# Mutations in an antibody Fv modelled against acylphosphatase

The target was acylphosphatase: MYMRKRAHVLISGRVQGVWFRVNTKDRAQQLGVKGWVRNTPDGKVEALFEGEEEGVKQMIEWCREGPPLAKVSEVKVKWEEPENDFKGFSIRY

The starting Fv, numbered sequentially along each chain (H: heavy, L: light, with target residues unprefixed), was: VH: QVQLVQSGAEVKKPGASVKVSCKGSGYTFTGFYIHWVRQAPGQRLEWIGEIFPLNSDTKYNQKFKGRVTLTVDISASTAYMELSSLRSEDTAVYYCARAFDPDDGENPMAIWGQGTLVTVSS VL: DVVMTQSPLSLPVTPGEPASISCRSSQSLSYEGKSRYLNWYLQKPGQSPQLLIYGLSNRASGVPDRFSGSGSGTDFTLKISRVEAEDVGVYYCMQGYQYPLTFGQGTKVEIK

Here is the predicted structure of the unmutated complex.
């Protein structure tokens, strides 16, 4: 029985304007992870990942590197109780 | 609505410096990268660098290493590009452009200033 | 630096006919199987550049559907299905994969 997990993630650095959100969505879809990603007004990327524990962990590890032009300085992770509210993974505006 | 308005043309001698301004209006200035690109007469577009106004995070084309400085004045919604030790080959039109914003994935460098001609002549 | 090479450099066209511009990069622009880092700009005579196509194949706001972008890896193409007189100018491809961001030489499109 695989454990389901939910992580609320805040990503700092050179992370907006580098296709971060689109690449987050692509990887989440590949890993079967659900939730959302958005740009924050203070220049960060915020995401919510929910799915099988290993998939969520892989999403978080990818966020530490990010897409080609990104320079990630910090990834804050807050683990939460899974709620199974999401049908897929979306970019929020 | 959204506009980038640049300072006027400059004539400089070799060895001098030039500082071009780019005033943004109609949007939240701190939320978008400002790119700088130049075009010498008859030549391709050349990327100089970029700055994120909220935190002044910058990236420069190594070709201009040590000669270019990008800055912002948030209170004036204005970005600046200063190029020092000018040479005749720096004669070009200099553009500012608002950065790609991946909120919806649609607009990398979509809004350009009108261009600023910098002429370097003896 | 990633070198972007366009072909042809000059493209005389007849209005109503299709046109095609090639852009080749000196290294692959693919990231995890997707080639999103290729953009096209049009600089009309006497104007600032304008974004035409971003992320390989997405038309910028207000760009007519006669423009389309495609490609992968190192080979990319801009197509104009029916050239109109207003399409004259210099077309540039640009890669956003790796710093510094680099442009092709330009392809000058003009009416025969």
């Amino acid at each position: 029985m695989y454990m389901r997990k939910r992580a609320h993630v805040l990503i700092s650095g050179r992370v907006q304007g580098v296709w971060f959100r689109v690449n987050t969505k692509d990887r989440a879809q590949q890993l079967g992870v659900k939730g959302w990603v958005r740009n924050t007004p203070d220049g960060k990327v915020e995401a919510l990942f929910e799915g099988e524990e290993e998939g969520v962990k892989q999403m978080i590890e990818w966020c530490r590197e990010g897409p080609p032009l990104a320079k990630v300085s910090e990834v804050k992770v807050k683990w939460e109780e899974p709620e199974n509210d999401f049908k897929g993974f979306s970019i929020r505006y | 609505q959204v506009q980038l308005v640049q300072s006027g043309a400059e004539v400089k001698k070799p060895g001098a410096s030039v500082k071009v301004s780019c005033k943004g209006s109609g949007y939240t200035f701190t939320g978008f990268y400002i790119h700088w690109v130049r075009q010498a007469p008859g030549q391709r577009l050349e990327w100089i660098g970029e700055i994120f106004p909220l935190n002044s995070d910058t990236k420069y084309n190594q070709k201009f290493k040590g000669r270019v400085t990008l800055t912002v004045d948030i209170s004036a919604s204005t970005a600046y590009m200063e190029l020092s030790s000018l040479r005749s080959e720096d004669t070009a039109v200099y553009y500012c452009a608002r950065a790609f914003d991946p909120d919806d994935g649609e607009n990398p460098m979509a809004i350009w200033g009108q261009g600023t001609l910098v002429t370097v002549s003896s | 630096d990633v070198v972007m090479t366009q072909s042809p450099l000059s493209l005389p066209v007849t209005p109503g006919e299709p046109a095609s511009i090639s852009c080749r990069s000196s290294q692959s622009l693919s990231y995890e199987g997707k080639s999103r880092y290729l953009n096209w700009y049009l600089q009309k005579p006497g104007q600032s550049p304008q974004l035409l196509i971003y992320g390989l194949s997405n038309r910028a706001s207000g760009v007519p559907d006669r423009f389309s972008g495609s490609g992968s890896g190192t080979d990319f193409t801009l197509k104009i299905s029916r050239v109109e007189a207003e399409d004259v100018g210099v077309y540039y491809c640009m890669q956003g994969y790796q710093y510094p961001l680099t442009f092709g030489q330009g392809t000058k499109v003009e009416i025969k």

All structures and binding effects reported here were computed, not measured.

## Round 1: H:Phe100→Met/L:Tyr37→Arg

Predicted affinity fell sharply with H:Phe100→Met/L:Tyr37→Arg, leaving the starting design as the incumbent. L:Tyr37 had rested against Trp19 and Pro68 and hydrogen-bonded to Asn23, whereas H:Phe100 had no stable target contact. The mutant could not be placed reliably on the target. Loss of the tyrosine was a plausible cause, but this round did not separate the mutations.

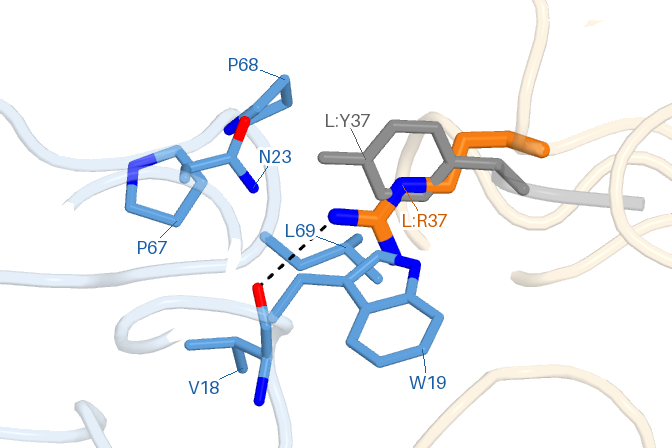
L:Tyr37→Arg near Trp19, Asn23 and Pro68, with the old side chain gray, the new one orange and target residues blue. The close-ups each come from a single predicted structure, whose polar contacts are dashed; the discussion ignores those that don't recur across predictions.

## Round 2: H:Tyr33→Ser/L:Leu101→Arg

H:Tyr33→Ser/L:Leu101→Arg left predicted affinity about level and was not kept. Serine gave up the tyrosine's hydrogen bond and packing with Arg14, and the H:Pro102 backbone lost its hydrogen bond to Arg21. L:Leu101 had only grazed Leu69, and arginine likewise grazed Gly17 and Leu69. The lost contacts appeared dispensable in this background.

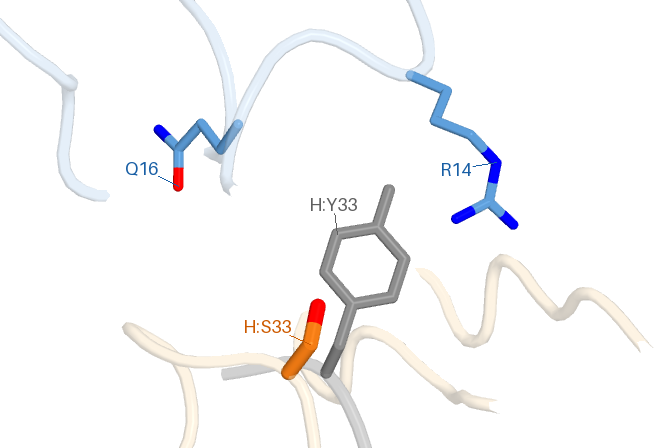
H:Tyr33→Ser beside target Arg14 and Gln16.

## Round 3: L:Tyr31→Ile

The L:Tyr31→Ile variant was expected to be a much weaker binder and was discarded. The tyrosine had lain against Asn23, Pro67 and Pro68 while hydrogen-bonding to Trp62. With isoleucine, no dependable model of the complex emerged. Aromatic rings stack well on proline, and a shorter, branched side chain with no hydroxyl probably could not fill the same role.

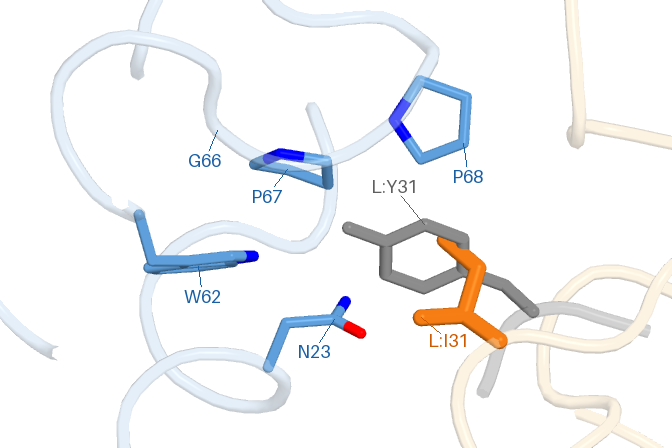
L:Tyr31→Ile among target Asn23, Trp62, Pro67 and Pro68.

## Round 4: H:Ser56→Gly

By the score, H:Ser56→Gly was comparable to the incumbent, which stayed. Neither residue made lasting contact with the target, consistent with the neutral result.

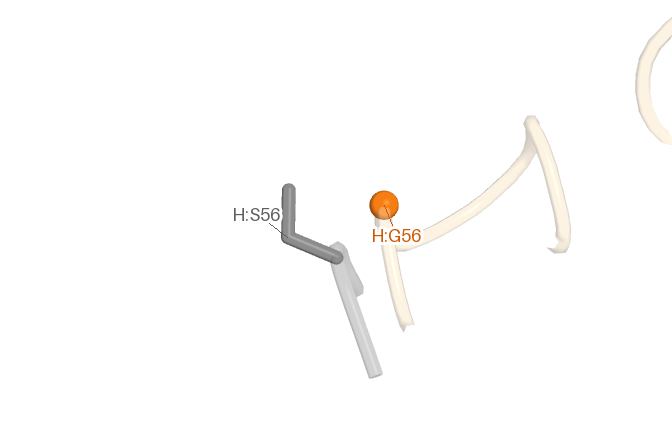
H:Ser56→Gly, with no target residue near enough to draw.

## Round 5: H:Phe100→Arg/L:Tyr97→Asp

H:Phe100→Arg/L:Tyr97→Asp was predicted to weaken binding severely and was rejected. L:Tyr97 had covered part of Pro68, H:Phe100 had no regular target partner, and the mutant's binding position was uncertain. Aspartate may have suited the nonpolar proline poorly, or arginine may have disturbed the third heavy-chain loop.

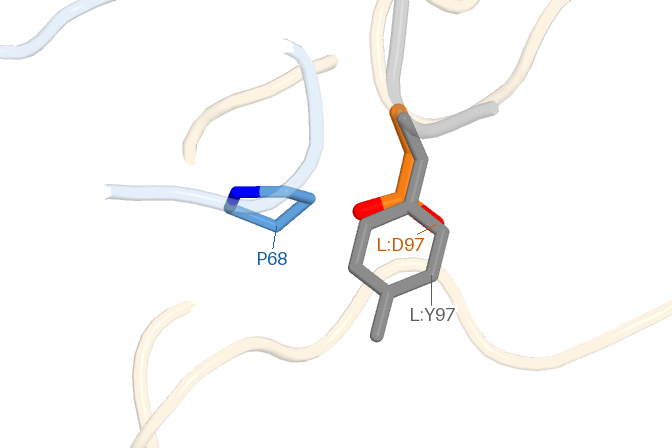
L:Tyr97→Asp next to target Pro68.

## Round 6: L:Glu32→Lys

Predicted affinity hardly moved with L:Glu32→Lys, so the incumbent stood. The glutamate's salt bridge to Arg27 gave way to glancing lysine contacts with Gln30 and Trp62. L:Tyr31 gained a hydrogen bond to the Gly66 backbone, which may have offset the loss.

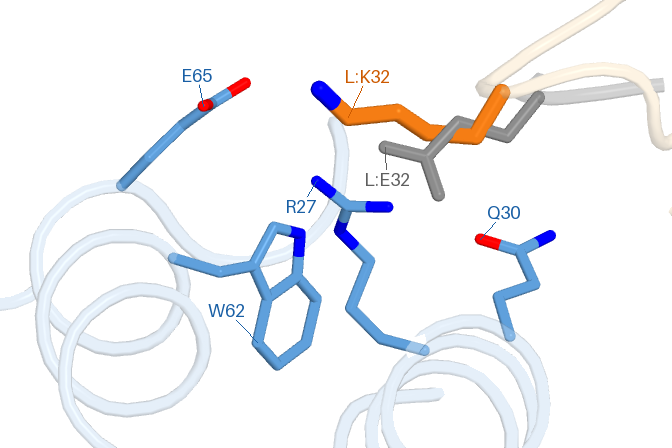
L:Glu32→Lys with target Arg27, Gln30, Trp62 and Glu65.

## Round 7: H:Ala99→Pro

H:Ala99→Pro made no appreciable difference to predicted binding and was not adopted. Neither side chain engaged the target consistently, and the loop apparently tolerated proline's more restricted backbone.

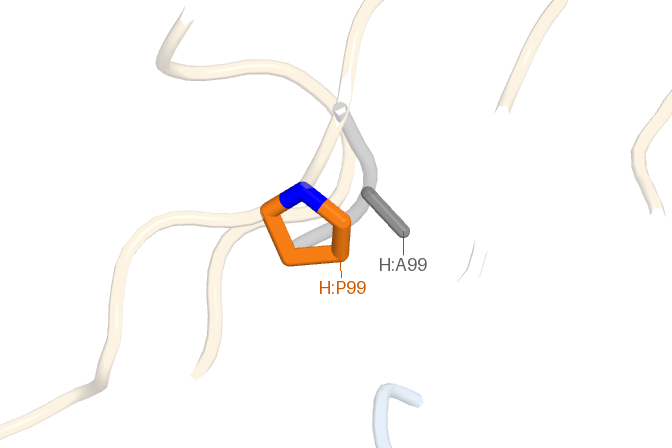
H:Ala99→Pro, with no target residue within drawing range.

## Round 8: L:Glu32→Ser/L:Tyr37→Phe

L:Glu32→Ser/L:Tyr37→Phe was far inferior by the score and was dropped. It removed the carboxylate that paired with Arg27 and the hydroxyl available to bond with Asn23, and it yielded no trustworthy bound structure. Because losing the salt bridge had been tolerated in round 6, the missing hydroxyl was the likelier cause, though it was not tested alone.

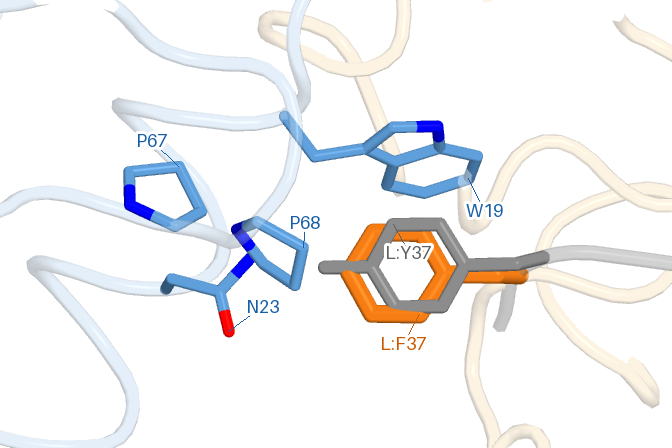
L:Tyr37→Phe near target Trp19, Asn23, Pro67 and Pro68.

## Round 9: L:Tyr37→Arg

On its own, L:Tyr37→Arg gave much lower predicted affinity, and the incumbent remained. Again the Fv had no reliable placement, so this mutation sufficed to produce a loss like that of round 1. Flexible, charged arginine presumably could not replace a ring that fitted against Trp19 and Pro68 while presenting a hydroxyl to Asn23.

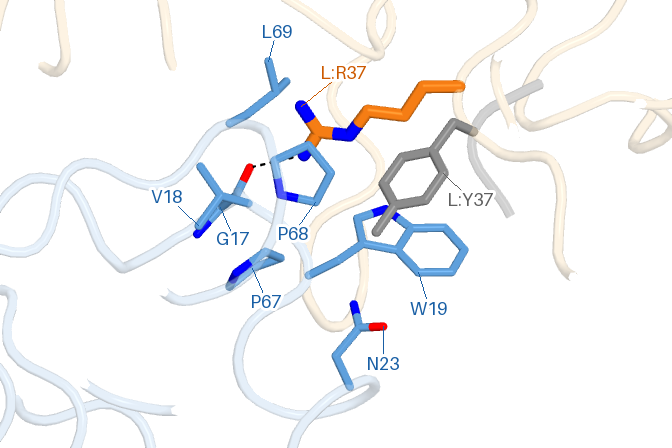
L:Tyr37→Arg with target neighbours including Trp19, Asn23, Pro68 and Leu69.

## Round 10: L:Gly96→Glu

Predicted affinity rose with L:Gly96→Glu, and this variant became the incumbent. Glycine had merely brushed Leu69, whereas glutamate hydrogen-bonded to Trp19. A carboxylate is a good acceptor for the indole NH of tryptophan, which probably explained the gain. Elsewhere, H:Tyr33 stopped packing against Arg14.

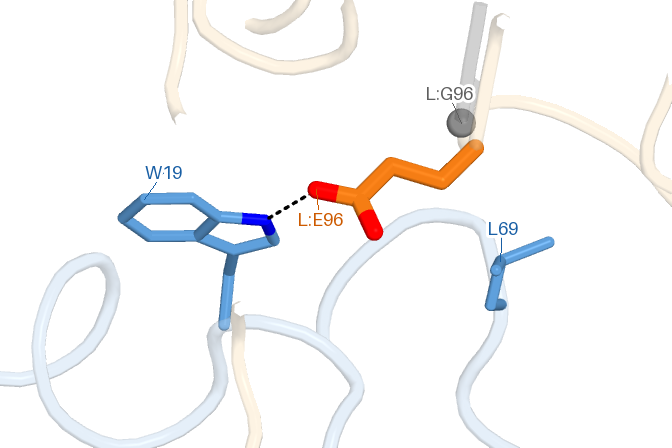
L:Gly96→Glu beside target Trp19 and Leu69.

## Round 11: H:Asp104→Tyr/L:Tyr31→Trp

H:Asp104→Tyr/L:Tyr31→Trp was predicted to weaken binding and was set aside. Tryptophan still lay against Pro67 and Pro68 but lacked the tyrosine's Asn23 packing and Trp62 hydrogen bond. L:Glu32 bonded to Trp62 instead and lost its salt bridge to Arg27. The heavy-chain mutation removed a faint contact with Arg21, so either change could have contributed.

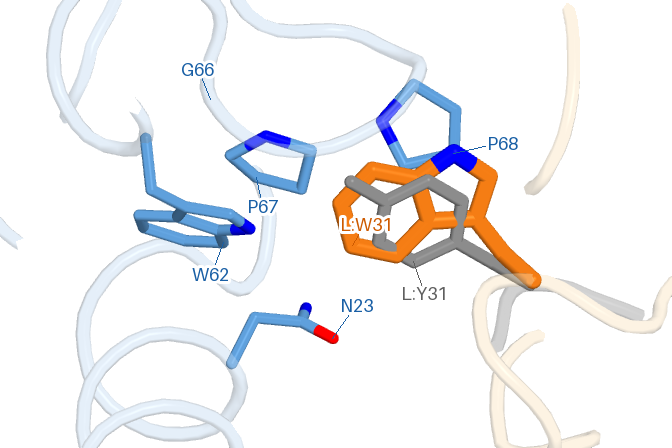
L:Tyr31→Trp among target Asn23, Trp62, Pro67 and Pro68.

## Round 12: L:Arg36→Tyr/L:Glu96→Ser

With L:Arg36→Tyr/L:Glu96→Ser, predicted affinity was lower, and the incumbent held. L:Arg36 had packed against Trp19, hydrogen-bonded to Asn23 and formed a salt bridge with Asp26. Tyrosine contacted Trp19 and Val22 but offered Asp26 only a hydrogen bond. Serine lost the glutamate's bond to Trp19 and just skimmed Leu69.

The H:Asp103 backbone also lost a hydrogen bond to Arg21. New contacts from H:Glu106 to Gly17, Val18 and Arg21 evidently did not compensate.

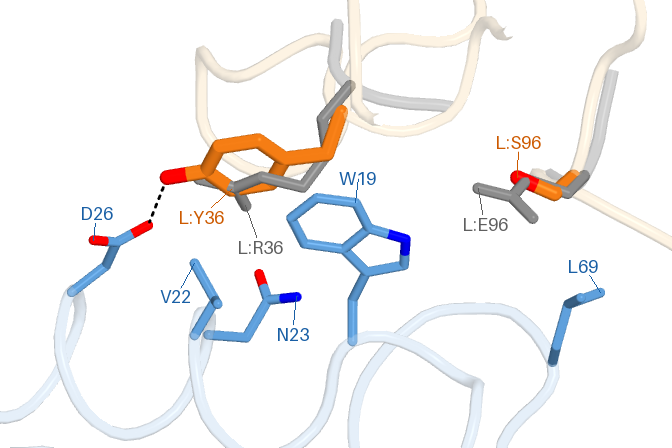
L:Arg36→Tyr/L:Glu96→Ser with target Trp19, Val22, Asn23, Asp26 and Leu69.

## Round 13: H:Phe29→Asp/L:Glu32→Lys

The H:Phe29→Asp/L:Glu32→Lys variant was expected to be a stronger binder and took over as the incumbent. Neither H:Phe29 nor its replacement held a target contact. Lysine traded the Arg27 salt bridge for marginal contacts with Gln30, Trp62 and Glu65.

H:Thr30 now met Pro41, the H:Gly31 backbone hydrogen-bonded to Gln16, and H:Tyr33 bonded to the Gln16 backbone. H:Phe52 left Gly43, and the H:Asp103 backbone lost its bond to Arg21. The lysine alone had been neutral in an earlier background, so aspartate may have helped by repositioning the first heavy-chain loop, but its effect was not isolated.

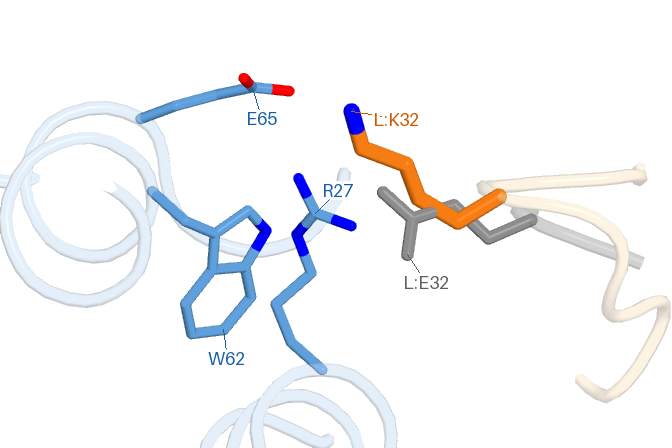
L:Glu32→Lys near target Arg27, Trp62 and Glu65.

## Round 14: L:Glu96→Asn

L:Glu96→Asn proved inferior by the score, so glutamate was retained. Asparagine made only light contact with Trp19 and Leu69, and was probably too short to keep the hydrogen bond. H:Pro102 and H:Asp103 also lost their packing against Trp19, and H:Tyr33 its bond to the Gln16 backbone, although H:Glu106 gained contact with Trp19.

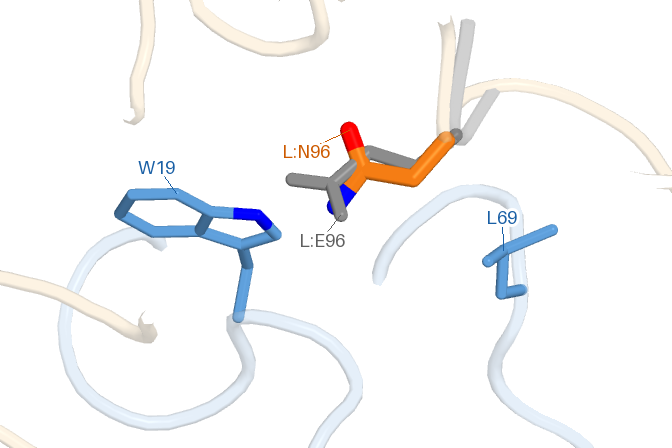
L:Glu96→Asn beside target Trp19 and Leu69.

## Round 15: H:Pro53→Val/L:Ser35→Asn

H:Pro53→Val/L:Ser35→Asn was predicted to strengthen binding, and both mutations were carried forward. Neither position had a persistent target contact before or after, while H:Thr30 lost its contact with Pro41 and H:Gly31 its bond to Gln16. The contacts did not explain the improvement.

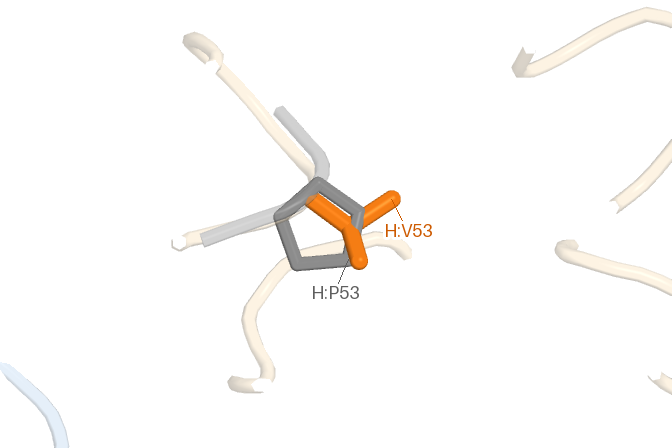
H:Pro53→Val, with no target residue close enough to show.

## Round 16: H:Pro102→Trp/L:Tyr99→Val

Predicted affinity fell steeply with H:Pro102→Trp/L:Tyr99→Val, and the pair was rejected. Proline had fitted against Gly17 and Trp19, whereas tryptophan only grazed Tyr93. Valine kept little of the tyrosine's contact with Leu69, and H:Asp101 lost its packing and hydrogen bond with Gly17.

Salt bridges formed from H:Glu50 to Arg14 and from L:Lys32 to Glu65, and H:Glu106 met Trp19. These gains apparently could not offset a poorer fit at one or both mutated sites.

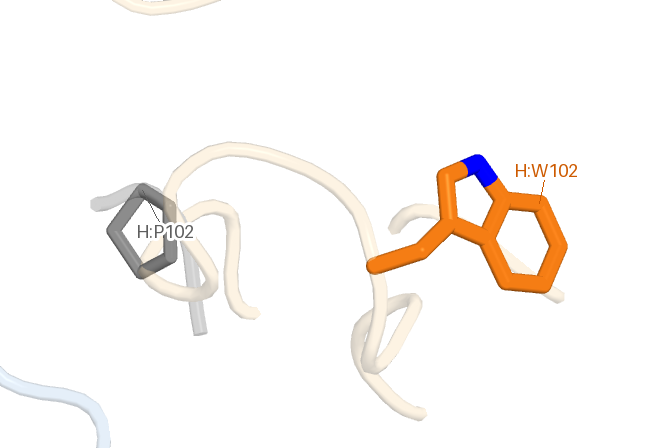
H:Pro102→Trp with the old binder superimposed on the new pose and no target residue near enough to draw.

## The resulting design

The round 15 design was the best overall and was far superior to the start by the score. It carried H:Phe29→Asp/H:Pro53→Val/L:Glu32→Lys/L:Ser35→Asn/L:Gly96→Glu, and its interface was predicted with confidence.

Its sequence was: VH: QVQLVQSGAEVKKPGASVKVSCKGSGYTDTGFYIHWVRQAPGQRLEWIGEIFVLNSDTKYNQKFKGRVTLTVDISASTAYMELSSLRSEDTAVYYCARAFDPDDGENPMAIWGQGTLVTVSS VL: DVVMTQSPLSLPVTPGEPASISCRSSQSLSYKGKNRYLNWYLQKPGQSPQLLIYGLSNRASGVPDRFSGSGSGTDFTLKISRVEAEDVGVYYCMQEYQYPLTFGQGTKVEIK

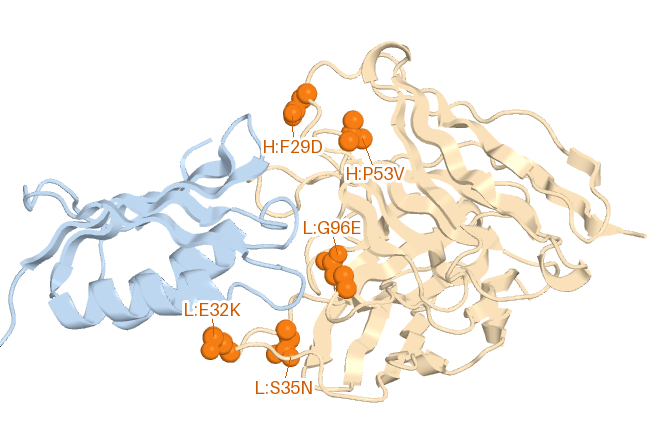
The whole final complex, with the target pale blue, the binder pale orange and side chains that differ from the start as orange spheres.

## What the target wanted from a binder

The predictions favored tyrosines around target Trp19, Asn23, Pro67 and Pro68. L:Tyr31 and L:Tyr37 each combined ring packing with hydrogen bonding, and a single mutation at either caused a large predicted loss. They also favored an acceptor long enough to reach Trp19, with L:Glu96 outperforming glycine and asparagine. Support for L:Arg36 opposite Asp26, L:Tyr97 on Pro68, L:Tyr99 on Leu69 and compact H:Pro102 against Gly17 and Trp19 was less direct, since these changed only in pairs.

In the final model, acidic H:Asp101, H:Asp103 and H:Asp104 all formed salt bridges with Arg21, and the first two also hydrogen-bonded to the target backbone, though none was mutated alone. The Arg27 salt bridge and the H:Tyr33 contacts with Arg14 appeared expendable.

The predictions argued against replacing the central light-chain tyrosines, shortening L:Glu96 or, less certainly, enlarging H:Pro102. Even aromatic substitutes for L:Tyr31 and L:Tyr37 appeared only in pairs with lower predicted affinity.